# A three-helix minibinder against a bacterial sigma-70 region 4 domain-containing protein

The binder covers a largely helical surface, where exposed nonpolar side chains lie among arginines, glutamines and glutamates. That surface belongs to a bacterial RNA polymerase sigma-70 region 4 domain-containing protein.

Target sequence: MTAIEEMQSGLSEAEGTEDPLERARILNEKVLPAMAALRQGVIKQRALSVKEACDFGDGGGGLTYSQVASELGVSKPLIQQMVALAREIHTLRLAAKSNGSGR

Starting binder, 66 residues in three helices: NSEYDALEEQFQGALASNPEAMKLLTKKLPEISKLMDEAETSDPKDLIKIAKEVVKIFEEIQKKLQ

Predicted structure:
């Protein structure tokens, strides 16, 4: 079940719940965590996609940080932050693969 | 978790090949962050309204990926 589906399920459950305390519990335990997970997931995916565009881009030469910043309507420092995040994600994923089957 | 990892990998490929979805995501992320901040301090009725707006934004992005 995707995070969007978890949010939708939790919202439907909360709307169908008359008890105010139980409704608040559903929102805290299902809706807010799913929303947070979804936001973090798309932030990571954007960072990875930006790095891929800088590495390979159209024609395989890669886009500059200035070109990507212009395309997305954001500052160049924000693109630098996204690339740094993508490198961190890559490092963590490589470490996890090295340890995953052994631990 | 592995379910979230598989979703992230699938979403990554689609985003990289879809500049319009990346533009929309980038434009909407500050709005989503503001809505999430508001939701954490809102009563249940306002939280539900805010969460529905967040779902709508993500659904718009997801449609661009198709």
């Amino acid at each position: 079940m995707t995070a969007i589906e978890e949010m939708q399920s939790g919202l439907s459950e909360a709307e169908g719940t008359e008890d105010p305390l139980e409704r608040a519990r559903i929102l805290n335990e299902k809706v807010l965590p799913a929303m947070a997970a979804l936001r973090q997931g798309v932030i990571k995916q954007r960072a990875l996609s930006v790095k891929e565009a800088c590495d390979f881009g159209d024609g395989g030469g890669g886009l500059t940080y200035s070109q990507v910043a212009s395309e997305l309507g954001v500052s160049k420092p924000l693109i630098q932050q996204m690339v740094a995040l993508a490198r961190e994600i890559h490092t963590l994923r490589l470490a996890a693969k090295s340890n995953g089957s052994g631990r | 978790n592995s379910e979230y990892d598989a979703l992230e990998e699938q979403f990554q490929g689609a985003l990289a090949s879809n500049p319009e979805a990346m533009k929309l995501l980038t434009k909407k992320l500050p709005e989503i962050s503001k809505l999430m901040d508001e939701a954490e301090t809102s009563d249940p009725k306002d939280l539900i309204k805010i969460a529905k707006e967040v779902v709508k934004i993500f659904e718009e992005i997801q449609k661009k990926l198709q």

All structures here are computed, and the effects on binding are estimates that no experiment has tested. Each variant is built on, and compared with, the best design so far, which I call the working design. Substitutions always refer to the binder.

## Helix 1 and its neighbors

Introduce L15M and K23N, and what you get is a large decline in predicted binding. Binder Leu15 rests against target Gln45, and binder Lys23 against target Leu72. Methionine is more flexible than leucine and asparagine shorter than lysine, so either could loosen the fit, but the variant cannot be placed reliably.

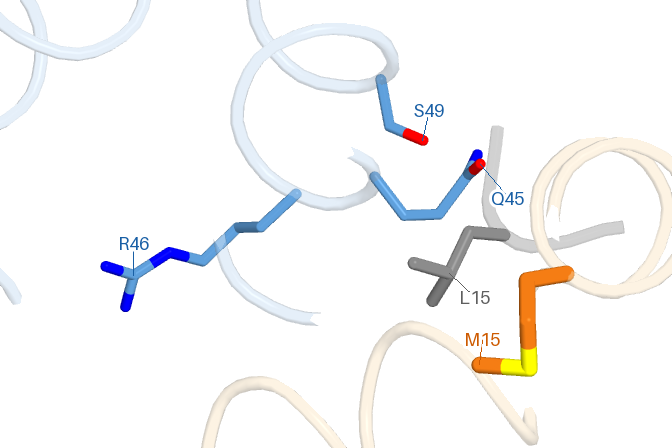
L15M near target Gln45, Arg46 and Ser49, with the old side chain gray, the new one orange and target residues blue. These views use one predicted model apiece and draw its polar contacts as dashes; some don't hold up in repeat predictions, and the text doesn't count them.

So, the E8Q and L15Y variant versus the working design: the variant is predicted to bind more weakly. Binder Glu8 forms a salt bridge with target Arg93 and a backbone hydrogen bond to target Gln45. Glutamine gives up the charge, while tyrosine puts a bulky ring in place of binder Leu15. The resulting pose is uncertain.

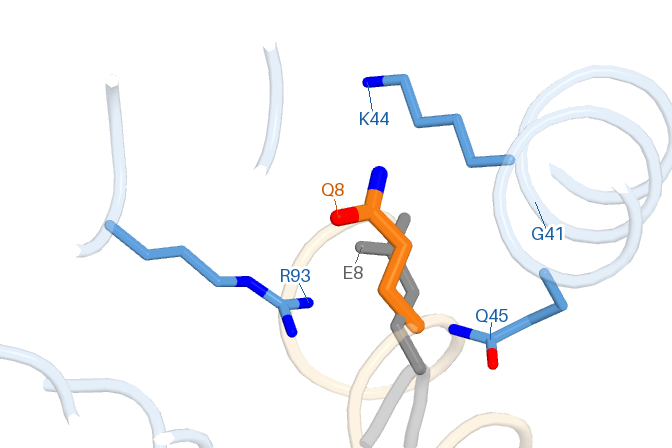
E8Q with target Gly41, Lys44, Gln45 and Arg93.

L15M, A39Y, I48V and K52M, applied together, yield a much looser binder in the model. Binder Ile48 sits on target Leu11, Glu15 and Leu27, and valine shortens it. Methionine cannot keep binder Lys52's salt bridge to target Glu15, and tyrosine adds bulk where binder Ala39 grazes target Leu32 and Met35. Without a dependable pose, these remain suspects only.

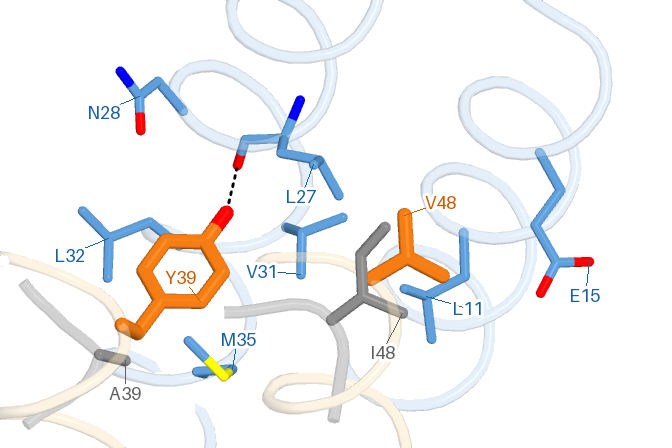
I48V and A39Y with target Leu11, Glu15, Leu27, Leu32 and Met35.

Introduce L7K and E59D, and expected binding falls sharply. Binder Leu7 lies against target Thr2, and binder Glu59 hydrogen-bonds to target Gln8. Lysine brings charge to a packing contact and aspartate has less reach, though the model settles on no arrangement that would show either effect.

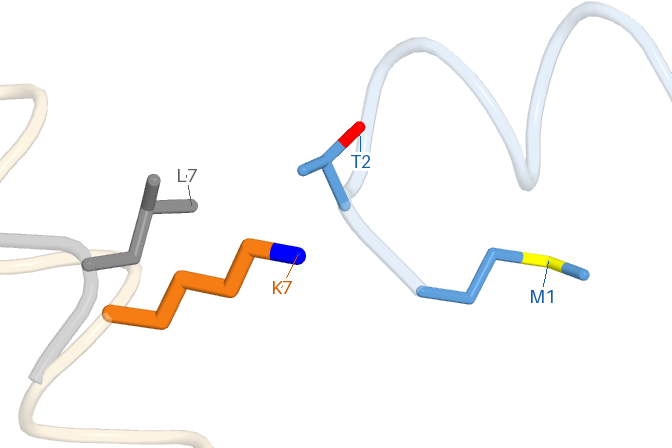
L7K near target Met1 and Thr2, with the variant laid onto the earlier design's pose.

## Helix 2 and the surface around target Arg39

Set L29E and A39E against the working design, and the variant is predicted to bind far more weakly. Binder Leu29 covers target Ile43, and binder Ala39 is near target Leu32 and Met35. No clear pose emerges, but carboxylates are plausibly poor partners for these greasy side chains.

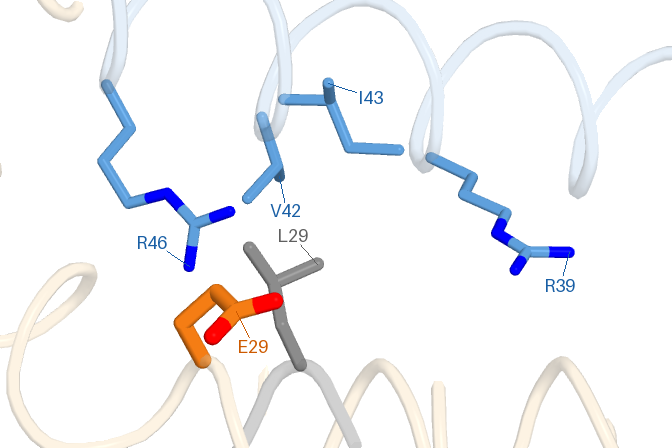
L29E with target Arg39, Val42, Ile43 and Arg46.

Q12Y, L15D, M22K and I48L together yield a much looser predicted binder. Tyrosine replaces binder Gln12, which meets target Gln45. Charges replace binder Leu15 and Met22, the latter lying on target Ser49 and Leu72, while leucine reshapes binder Ile48 beside target Leu11. The complex is too uncertain to separate these effects.

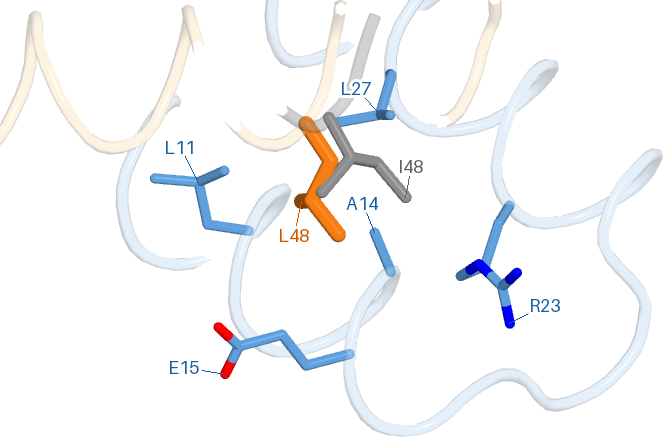
I48L with target Leu11, Ala14, Glu15, Arg23 and Leu27.

Introduce L25W and S33D, and modeled binding declines. Binder Leu25 touches target Val42 and Arg46, whereas tryptophan keeps only Val42. At binder position 33, a hydrogen bond to target Arg39 becomes a salt bridge, but binder Ile32 loses that arginine. The ring may fit poorly, and the new charge pair does not rescue the variant.

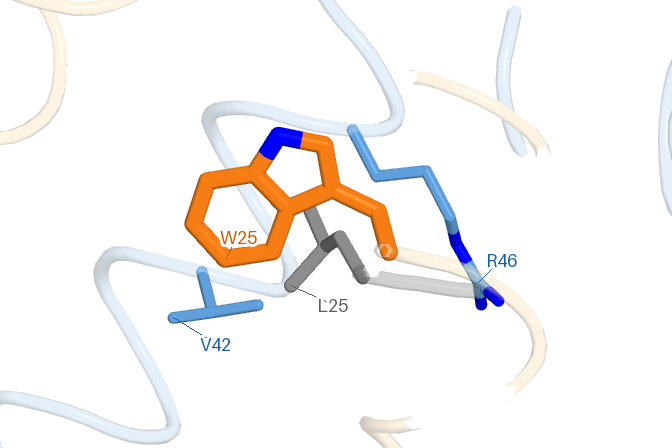
L25W with target Val42 and Arg46.

With F11H, L15I, A16P and M36S, the variant is expected to bind far more weakly than the working design. Binder Phe11 covers target Val42 and Gln45, and binder Met36 covers target Met35, Ala36 and Arg39; both become more polar. Isoleucine alters the branching beside target Gln45, and proline may distort helix 1 where binder Ala16's backbone hydrogen-bonds to target Ser49. No trustworthy pose results.

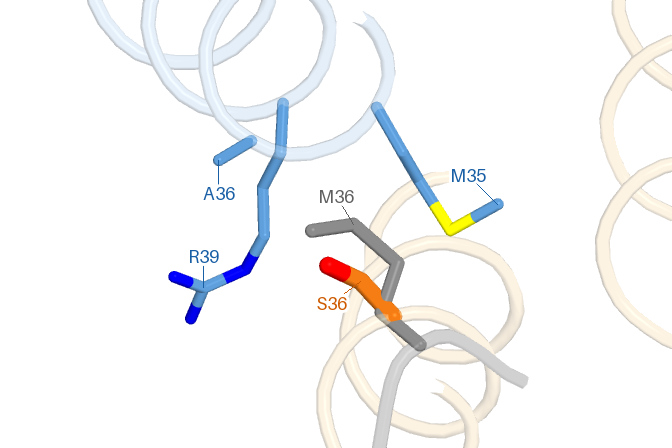
M36S with target Met35, Ala36 and Arg39.

D5E and L29W, applied to this binder, yield a much tighter predicted complex. Binder Leu29 reaches only target Ile43, but tryptophan spans target Arg39, Val42 and Ile43, and binder Asp37 gains a salt bridge to Arg39. A broad ring suits both branched hydrocarbons and an arginine's long stem. Since binder position 5 makes no steady contact either way, I infer that tryptophan contributes more. Both substitutions enter the working design.

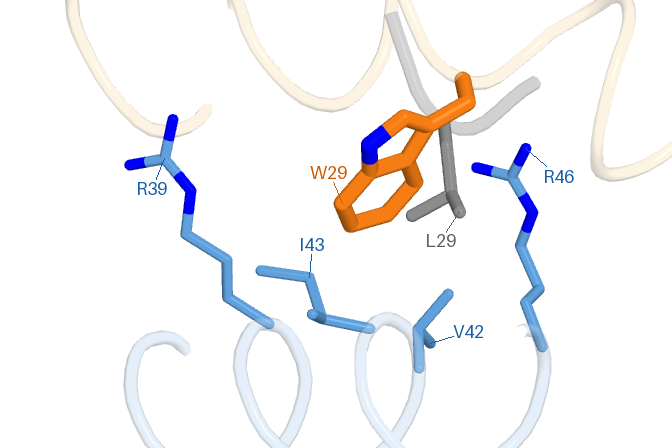
L29W with target Arg39, Val42, Ile43 and Arg46.

## The start of helix 1 and the face of helix 2

Introduce Y4L, E8F, D37S and K52L, and predicted binding drops steeply. Binder Tyr4 and Glu8 have little target contact at this stage, but binder Asp37 pairs with target Arg39 and binder Lys52 with target Glu15. Removing those charges is a reasonable explanation, although the variant's placement is unresolved.

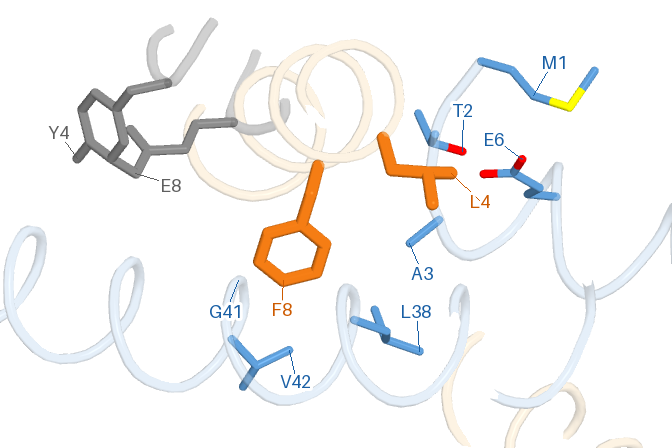
E8F and Y4L near target Thr2, Glu6, Leu38 and Val42, with the variant laid onto the earlier design's pose.

So, Y4E, T26E, M36S and Q62E versus the working design: the variant binds far more weakly in the model. Binder Glu4 gains target Pro33, while position 26 loses its faint contacts. Serine keeps target Arg39 but gives up binder Met36's packing on target Met35 and Leu38. Binder Glu62 reaches target Ile4 but sits near target Glu5, so lost packing and repulsion may both matter.

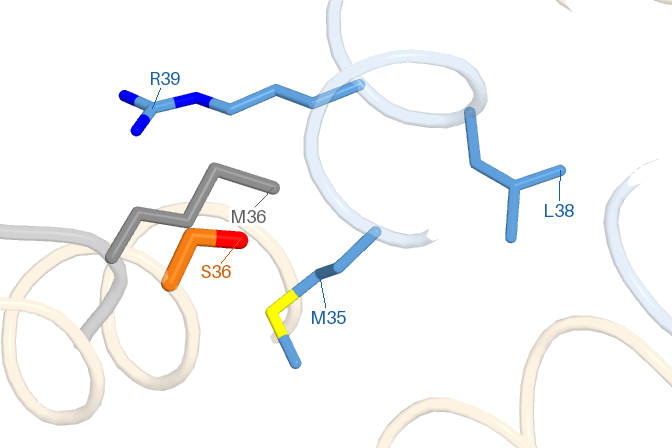
M36S with target Met35, Leu38 and Arg39.

E8A and W29L together yield a much looser predicted binder. Binder Ala8 settles against target Gly41 and Gln45, where glutamate hardly made contact. Binder Leu29 touches target Ile43 and Arg46 but no longer covers Arg39 or Val42, and binder Asp37 loses its salt bridge. This fits a role for the ring in organizing that patch.

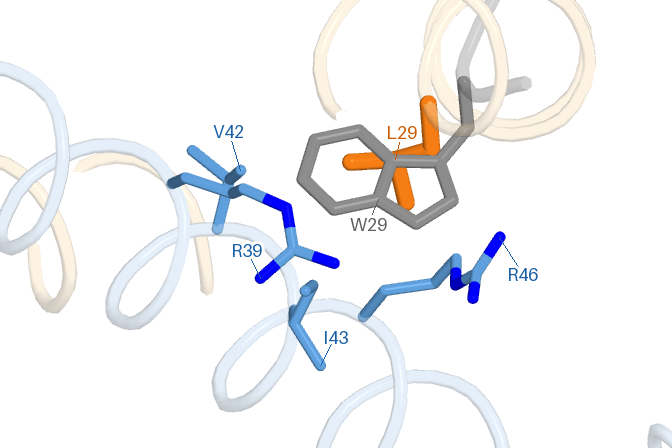
W29L with target Arg39, Val42, Ile43 and Arg46.

## Helix 3 against target Met7 and Leu11

Introduce E9D and A51M, and what you get is a decline in expected binding. Binder position 9 has no steady partner before or after. Methionine extends binder Ala51's contact with target Leu11 to Met7 and Met35, but binder Val54, Met36 and Ala39 lose packing on target Met7, Leu38 and Met35, respectively. Here the larger side chain may displace its neighbors.

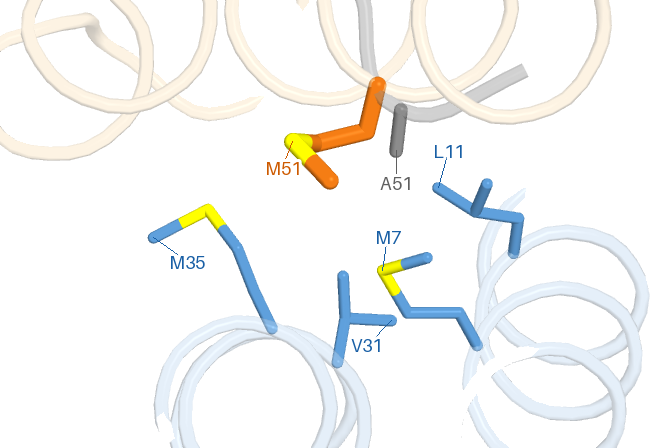
A51M with target Met7, Leu11, Val31 and Met35.

Compare Y4E, L47Q, A51M and V55L with the working design, and the variant is predicted to bind tighter. Binder Met51 now reaches beyond target Leu11 to Met7, Val31, Leu32 and Met35, and binder Leu55 adds Leu11 to valine's contacts with target Met7 and Gln8. Binder Gln47 largely withdraws from target Leu27 and Leu32, perhaps making room. Binder Glu4 meets target Pro33, and binder Glu8 moves onto target Ala37 and Gln40. Y4E and A51M each appeared in a losing variant, so the combination seems to matter. All four are carried forward.

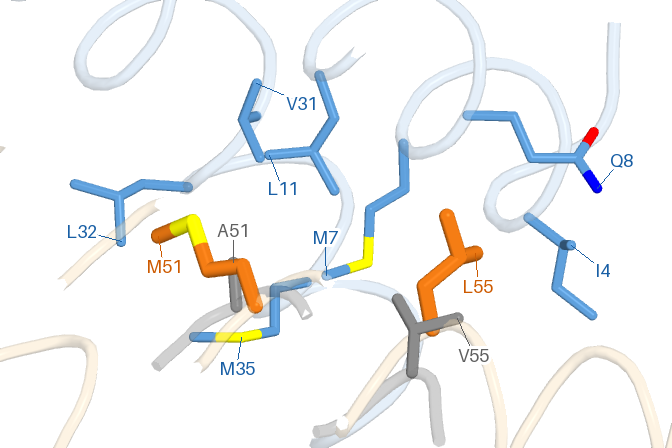
A51M and V55L with target Met7, Gln8, Leu11, Val31, Leu32 and Met35.

## The flanks of the interface

L7A and E8A, applied to this design, yield a far looser binder in the model. Binder Leu7 now covers target Thr2, Ala3 and Glu6, and alanine keeps only Thr2. Binder Glu8 lies along target Ala37, Gln40 and Lys44, forming a salt bridge with the lysine; alanine just brushes Ala37. Binder Gln12 also loses hydrogen bonds to target Gln45 and Arg93, suggesting that the truncations unseat helix 1.

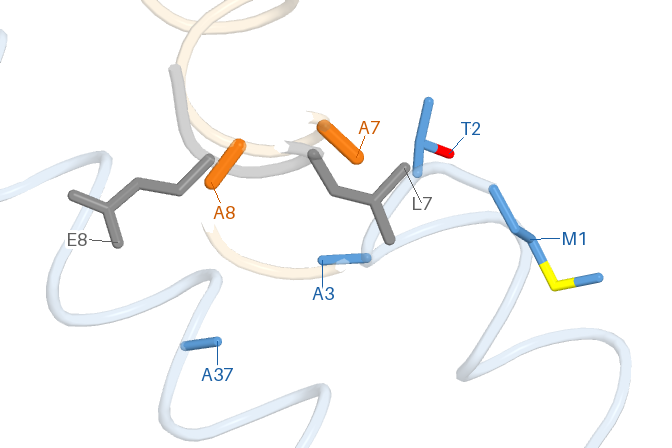
L7A and E8A near target Met1, Thr2, Ala3 and Ala37, with the old binder laid onto the new pose.

Introduce K27E and W29L, and predicted binding declines sharply. Binder position 27 has no steady partner with either charge. Leucine retains target Val42 and Ile43 but releases Arg39, which also loses its salt bridges to binder Asp37 and Glu40. In this setting, the ring may help hold the arginine in place.

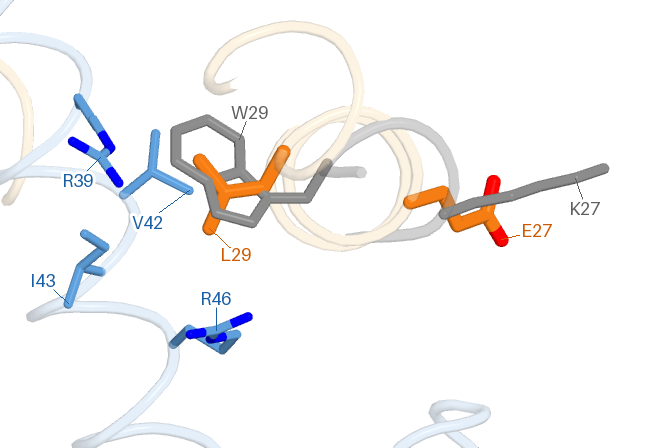
W29L and K27E with target Arg39, Val42, Ile43 and Arg46.

So, L25A and E59L versus the working design: the variant is expected to bind tighter. Binder Ala25 still touches target Val42. Binder Leu59 trades glutamate's hydrogen bond to target Gln8 for glancing contact with Ile4 and Gln8, and binder Ser33 loses its hydrogen bond to target Arg39. These contacts do not explain the gain, though both new residues favor helices. The working design takes both.

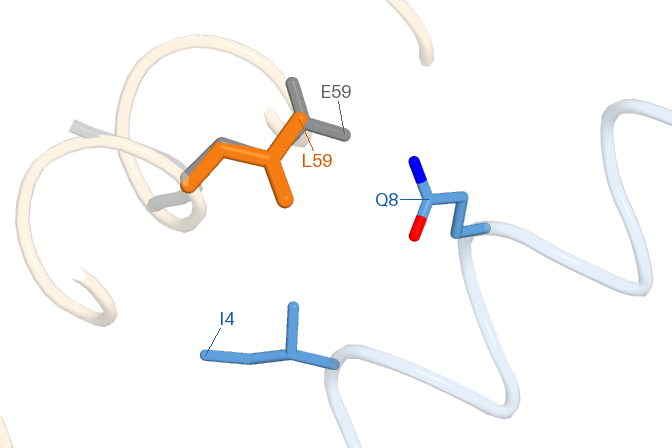
E59L with target Ile4 and Gln8.

E9D and W29L together yield a binder predicted to be about equivalent to the working design. Binder Leu29 again releases target Arg39, touching Val42, Ile43 and Arg46. Binder Asp9 exchanges glutamate's contact with target Arg103 for salt bridges to target Lys44 and Arg93. These may compensate, or the ring may matter less in this background. Neither substitution is kept.

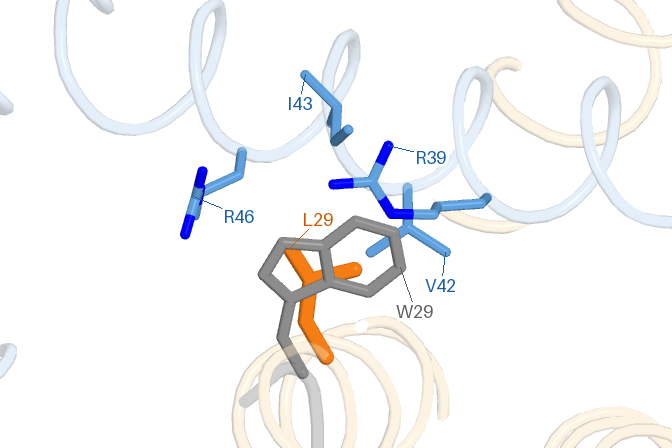
W29L with target Arg39, Val42, Ile43 and Arg46.

Introduce E8F and M36Y, and modeled binding suffers a large decline. Phenylalanine keeps binder Glu8's neighbors and adds target Gly41, but cannot form the salt bridge to target Lys44. Binder Tyr36 retains methionine's packing on target Met35 and Arg39 and hydrogen-bonds to the Met35 backbone. However, binder Met51 loses target Met7 and binder Val54 loses target Met35, so the added bulk may disturb helix 3.

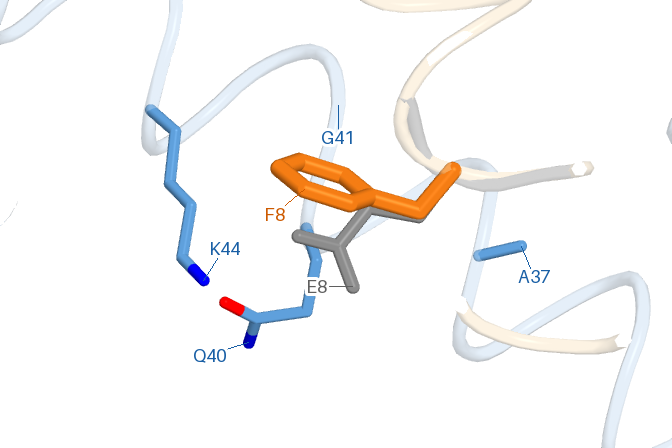
E8F with target Ala37, Gln40, Gly41 and Lys44.

## What this surface asks of a binder

The best design carries Y4E, D5E, L25A, L29W, L47Q, A51M, V55L and E59L. It is predicted to bind far better than the start, with a confidently modeled interface.

Final sequence: NSEEEALEEQFQGALASNPEAMKLATKKWPEISKLMDEAETSDPKDQIKIMKEVLKIFLEIQKKLQ

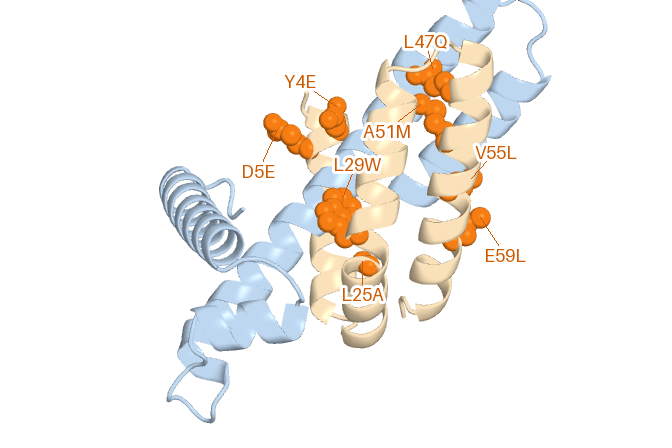
The final complex, with the target pale blue, the binder pale orange and side chains that differ from the start as orange spheres.

The predictions favor a nonpolar center. Binder Met51, Val54 and Leu55 cover the patch around target Met7, Leu11 and Met35, with Ile48 beside them and Phe11 and Phe58 on target Ile4 and Leu38. Methionine at binder position 51 is favored in the company of Gln47 and Leu55. Over target Arg39, Val42 and Ile43, the preference is for tryptophan at binder position 29, although leucine matches it in one combination. A small residue is enough at binder position 25.

Around that center, the predictions favor complementary polar groups: binder Asp37 and Glu40 at target Arg39, binder Glu8 at target Lys44, binder Lys52 at target Glu15, and binder Gln12 at target Gln45 and Arg93.

Every variant replacing binder Leu7, Glu8, Leu15, Met36, Ile48 or Lys52 fares worse in the models, though always alongside other substitutions, so their individual importance is inferred. The predictions argue against charge on the nonpolar patches, an acid near target Glu5, and bulk that gains its own contacts at its neighbors' expense.